# Nanobody variants against the methyltransferase TehB

The target is TehB, a putative S-adenosyl-L-methionine-dependent methyltransferase from Pseudomonadota.

Target sequence: MNKATYFNEKYGMTVTHSAVVATVEEHGVKPTTALDLGCGQGRNALYLALNGFDVTACDYNPSGVSQLADLAAHENLPMNTLTYDMNQAQIQGEYGLMVATVVFMFLQRERVPAILADMQAHTVSGGYNLIVSAMDTADYPCHMPFSFTFKENELREYYADWEMVEYREEIGSMHARDANGNPVQLKFVTMLARKP

Starting nanobody, numbered sequentially along the chain: QVQLQESGGGLVQPGGSLRLSCAASGSKYYFNLMGWYRQDPGKGRELVALIAPFGVIKYAGSVKGRFTISRDNAKNTVYLEMSSLKPEDTAVYYCNALAQISDNTLEEFWGQGTQVTVSS

Every structure and binding outcome here comes from computation rather than experiment.

## 1. G55Q

Gly55, in the nanobody's CDR2, only grazes target Tyr60. Mutating it to glutamine leaves predicted binding about the same. The new side chain rests against target Gln108, but binder Phe54 loses some hydrophobic contacts, perhaps cancelling the gain. The starting sequence remains the working design.

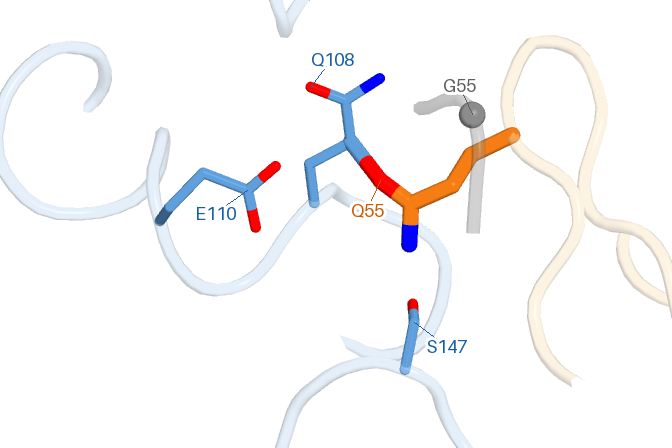
G55Q near target Gln108, Glu110 and Ser147, with the old binder laid onto the new pose, the old side chain gray, the new one orange and target residues blue. Throughout, dashed lines are the polar contacts of just the one model drawn; the text follows the consensus of the predictions, so the two can differ.

## 2. K58Q

Lys58 in CDR2 has no steady partner on the target. The glutamine variant outperforms the working design in silico and replaces it. Gln58 hydrogen bonds to the backbone of target Pro145, so a shorter, neutral amide probably suits this loop better than a flexible, charged lysine.

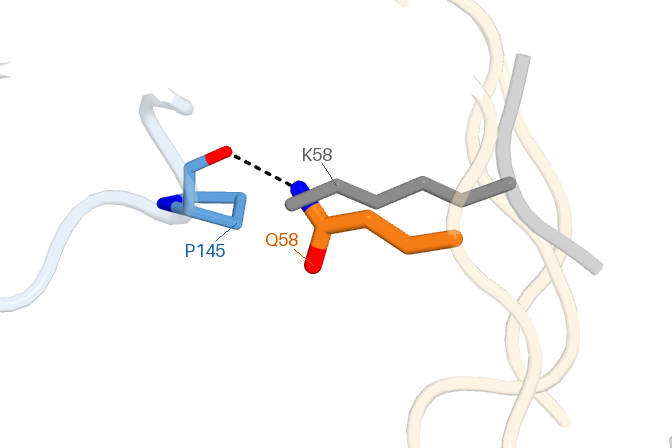
K58Q beside target Pro145.

## 3. T105S

In CDR3, Thr105 lies against target His175. Serine makes no appreciable difference to computed binding and is not kept. It trades packing for a hydrogen bond to the same histidine, apparently an even exchange.

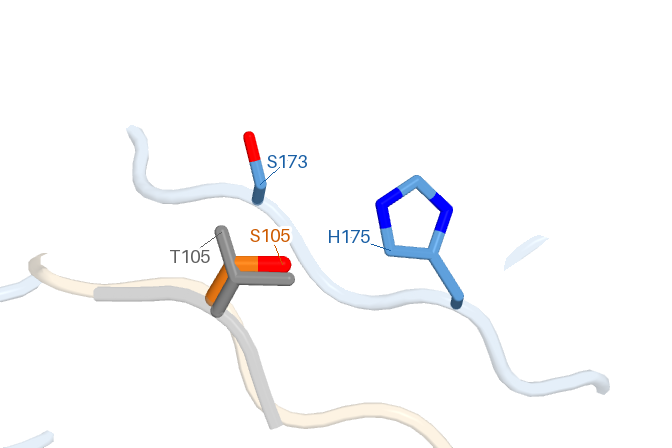
T105S with target Ser173 and His175.

## 4. F54G, Q100N and L106F

CDR2's Phe54 sits among target Tyr60, Asp85, Met86, Val103, Phe106 and Leu107. In CDR3, Gln100 touches target Arg43 and Val102, while Leu106 meets target Phe146, Met174 and Phe188 and pairs with the backbone of His175. Together the mutations are predicted to strengthen binding greatly, and all three enter the working design.

Asn100 hydrogen bonds to Arg43, and the binder's new Phe106 extends the leucine's packing to target Val102, Met105 and Phe106. Gly54 gives up nearly everything the old ring touched. Fuller occupation of the hydrophobic pocket by CDR3 plausibly outweighs that loss, although no mutation can be credited alone.

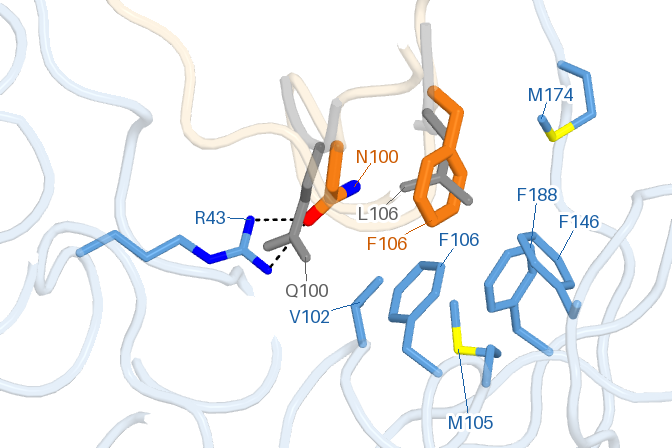
L106F and Q100N among target Arg43, Val102, Met105, Phe106, Phe146, Met174 and Phe188.

## 5. N100K, I101F and N104T

Within CDR3, Asn100 and Asn104 hydrogen bond to target Arg43 and His17 respectively, and Ile101 brushes target Thr14 and His175. This variant underperforms by a wide margin in silico and is dropped. Phe101 packs against His175 and Lys100 bonds to the backbone of target Val102, but both asparagine hydrogen bonds disappear. The lysine also brings positive charge close to Arg43, so repulsion may compound those losses.

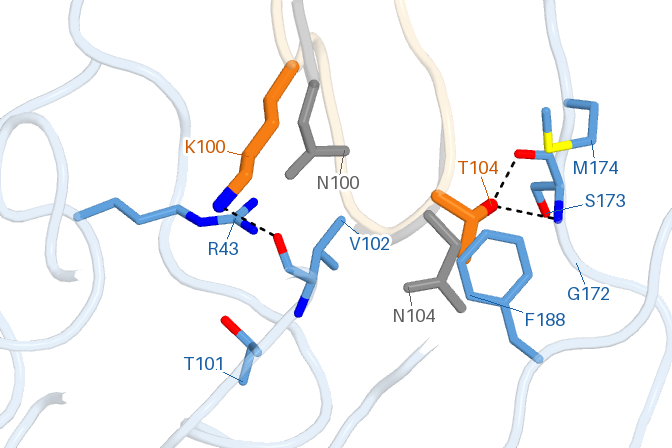
N100K and N104T with target residues including Arg43, Val102 and Phe188.

## 6. P53S

Pro53 in CDR2 makes only glancing contact with target Tyr60. Serine is predicted to strengthen binding and is carried forward. It touches Tyr60 just as lightly, so the contacts do not explain the gain. Removing proline's constraint on the backbone may let the loop settle more comfortably.

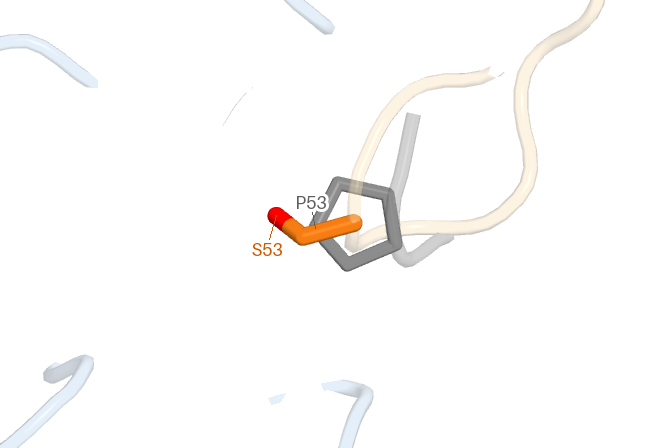
P53S, with no target residue close enough to be drawn.

## 7. Y30R

CDR1's Tyr30 rests on target Gly40 and Gln41 and hydrogen bonds to Asp59. With arginine, modelled binding holds level, and tyrosine stays. Arg30 forms a salt bridge with Asp59, which seems to compensate for the lost ring packing.

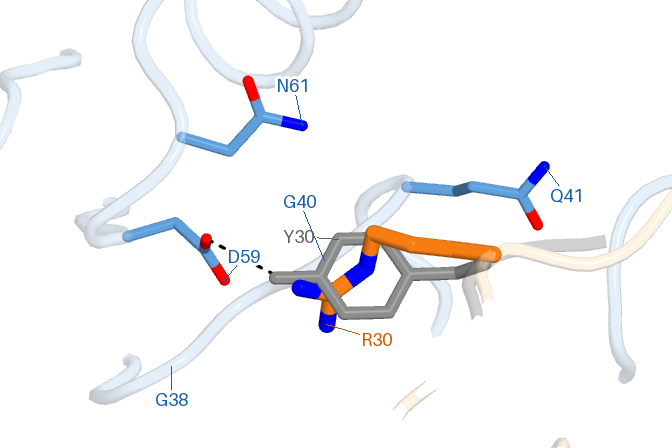
Y30R near target Gly40, Gln41 and Asp59.

## 8. Y30W, N104D and T105I

Binder Tyr30 and Asn104 hydrogen bond to target Asp59 and His17 respectively, and Thr105 touches target His175. The combination roughly ties with the working design in silico and is not adopted. Trp30 spreads onto target Asn61 and Gly64, and Ile105 reaches target Ser173. Both hydrogen bonds are lost, possibly offsetting the broader packing.

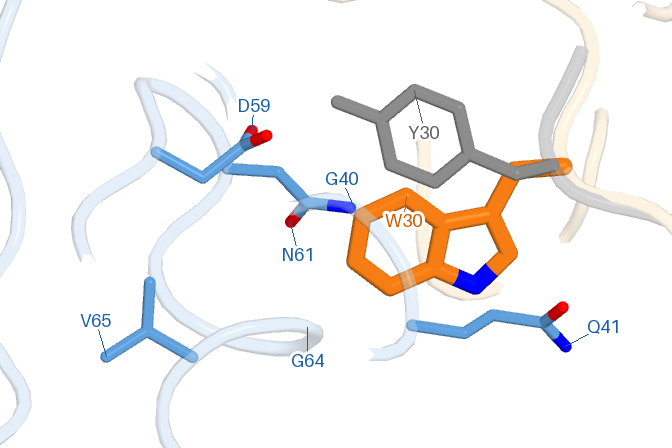
Y30W with target Gly40, Gln41, Asp59, Asn61 and Gly64.

## 9. N32F, L33V and N104D

Asn32 and Leu33 of CDR1 both lean on target Phe106, while binder Asn104 engages target His17 and Phe188. These mutations are predicted to weaken binding sharply and are discarded. All three new residues keep the same partners, leaving the drop unexplained by contacts. Since N104D was tolerated in variant 8, albeit in different company, a poorer fit of the CDR1 pair is the likelier cause.

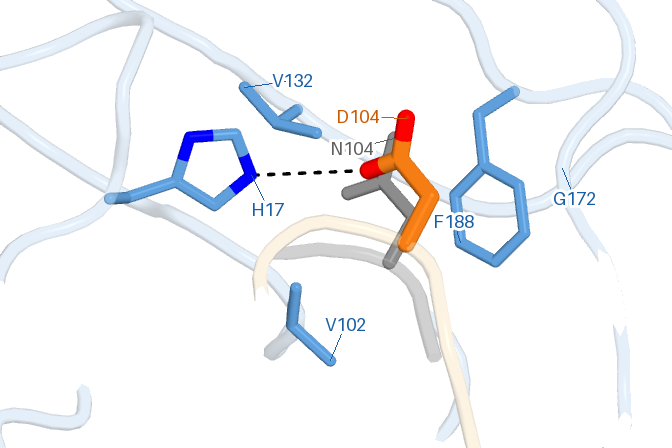
N104D with target residues including His17 and Phe188.

## 10. Q58S

Binder Gln58 hydrogen bonds to the backbone of target Pro145. Predicted binding hardly moves with serine, and the working design keeps glutamine. Ser58 makes no steady target contact, which suggests that the gain in variant 2 may owe more to removing lysine than to the hydrogen bond.

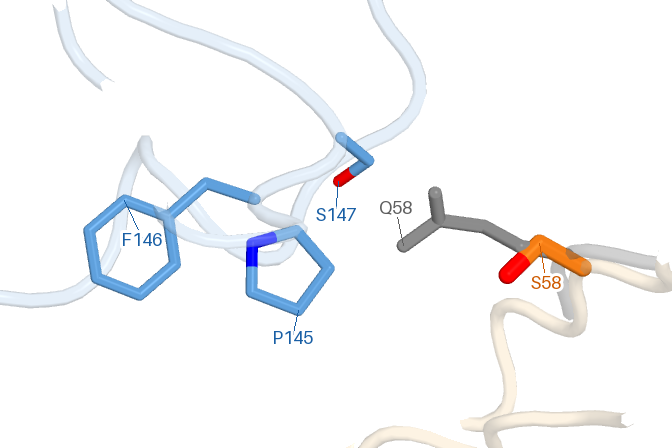
Q58S beside target Pro145, Phe146 and Ser147.

## 11. S53L

Ser53 of the binder skims target Tyr60. Leucine performs comparably in silico and is not retained. It packs against target Asn61, while binder Tyr30 switches its hydrogen bond from target Asp59 to Gln67. That such different side chains do equally well fits the idea that losing proline is what helps.

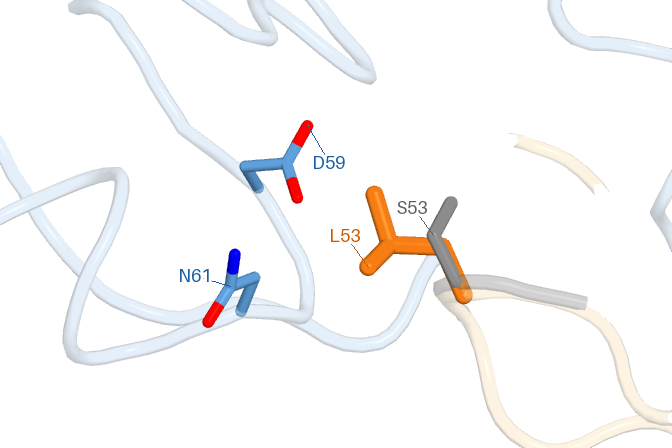
S53L near target Asp59 and Asn61.

## 12. T105S

Binder Thr105 still lies against target His175 in the present working design. Serine again leaves computed binding essentially unchanged, so threonine stays. This time Ser105 only brushes target Ser173 and His175, implying that the side chain here contributes little.

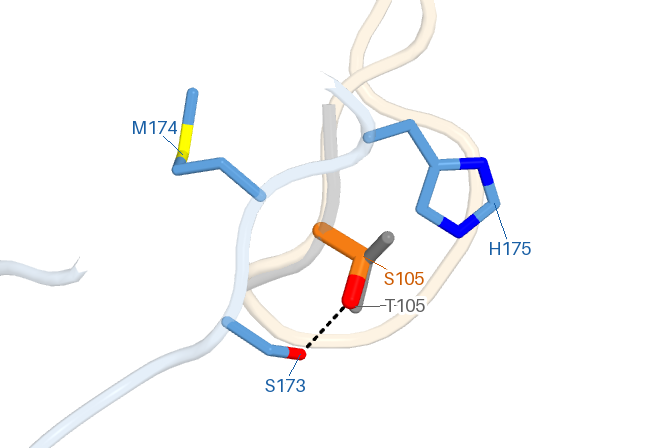
T105S alongside target Ser173, Met174 and His175.

## 13. G54F, Q58F and F106Y

Binder Gly54 grazes target Tyr60, Gln58 bonds to target Pro145, and binder Phe106 fills the hydrophobic pocket. In silico, the variant underperforms the working design and is set aside.

Phe54 regains much of its former packing, but Phe58 finds no steady partner. Tyr106 hydrogen bonds to the backbone of target Val102 and loses contact with target Phe146. Burying a hydroxyl among nonpolar residues may be costly, though the three effects cannot be separated.

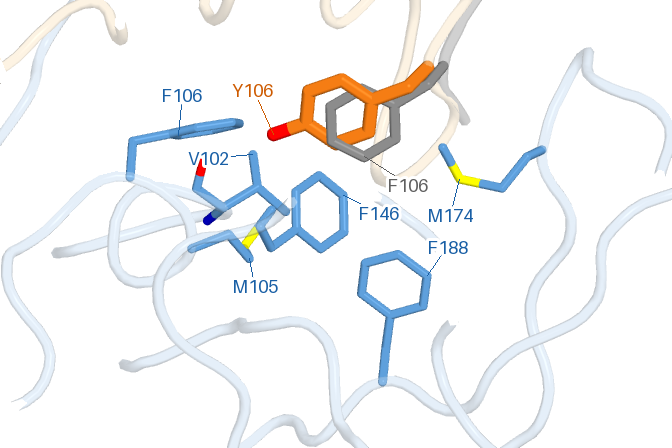
F106Y among target Val102, Met105, Phe106, Phe146, Met174 and Phe188.

## 14. Q58R, D103H and E107S

Binder Gln58 bonds to target Pro145. In CDR3, Asp103 touches target His17 and bonds to both the backbone and side chain of Ser18, while Glu107 scarcely reaches target His175. No clear change in binding is predicted, and the mutations are left behind. His103 keeps the bond to the Ser18 backbone and adds contact with target Val15, and Ser107 bonds to His175. These gains may balance the lost bonds to Pro145 and the Ser18 side chain.

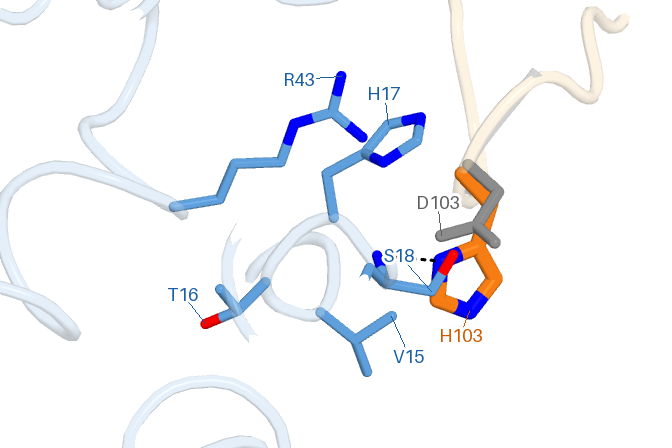
D103H with target Val15, His17 and Ser18.

## 15. Y30R, L50T and D103N

Binder Tyr30 contacts target Gly40, Gln41 and Asp59, CDR2's Leu50 rests on target Pro145, and binder Asp103 holds target His17 and Ser18. The computed result is a near tie, so the working design stands. Arg30 again pairs with Asp59, Thr50 still meets Pro145, and Asn103 bonds to the Ser18 backbone. Each replacement apparently preserves enough of its predecessor's role.

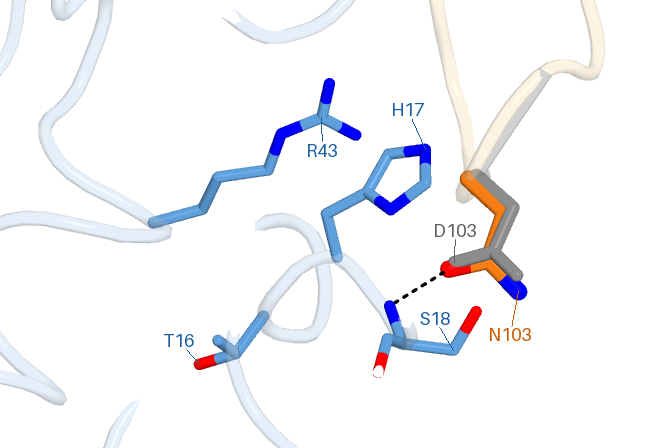
D103N near target Thr16, His17, Ser18 and Arg43.

## 16. D103N

Here binder Asp103, which contacts target His17 and Ser18, changes alone. The mutation is neutral for predicted binding and is not taken up. Asn103 keeps the hydrogen bonds to Ser18 and adds one from its backbone to His17, so negative charge appears unnecessary here.

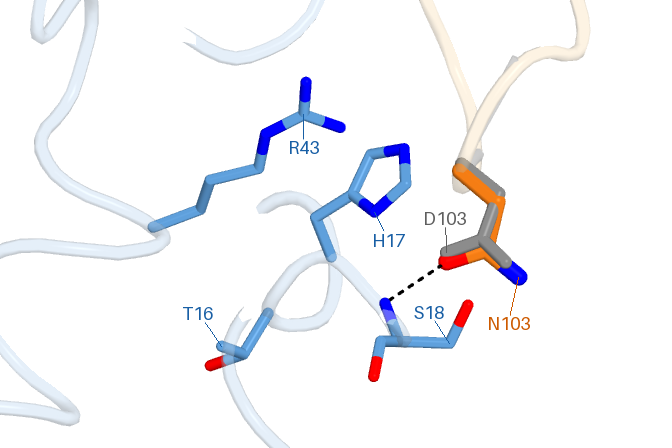
D103N with target Thr16, His17, Ser18 and Arg43.

## What TehB wants from a binder

The best design is variant 6, which carries P53S, F54G, K58Q, Q100N and L106F. It far outperforms the starting nanobody in silico, with a confidently predicted interface.

Final sequence: QVQLQESGGGLVQPGGSLRLSCAASGSKYYFNLMGWYRQDPGKGRELVALIASGGVIQYAGSVKGRFTISRDNAKNTVYLEMSSLKPEDTAVYYCNALANISDNTFEEFWGQGTQVTVSS

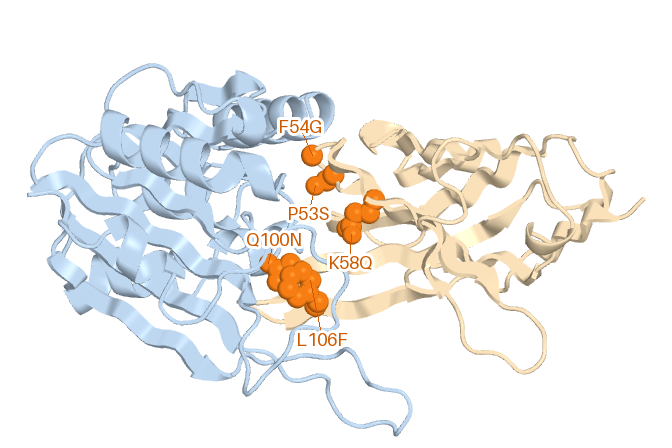
The final complex, with the target pale blue, the binder pale orange and side chains that differ from the start as orange spheres.

The predictions favor an interface centred on CDR3. Phenylalanine at binder position 106 fills the pocket of target Val102, Met105, Phe106, Phe146, Met174 and Phe188, and a short neutral amide at 100 meets target Arg43, though both are tested only in combinations. Position 103 accepts several polar residues that bond to the backbone of target Ser18, and binder Asn104 links target His17 and Phe188.

In CDR1, the models support keeping Asn32 and Leu33 against target Phe106, while position 30 accepts an aromatic ring or arginine. CDR2 does well with serine or leucine at 53 and glutamine or serine at 58, and the best design needs no ring at 54. Binder positions 55 and 105 tolerate the changes tried.

The predictions argue against proline at 53 and lysine at 58. Less certainly, since the evidence comes from combined mutations, they also disfavor positive charge beside target Arg43, a hydroxyl on the ring at binder position 106, and reshaping the pair at 32 and 33.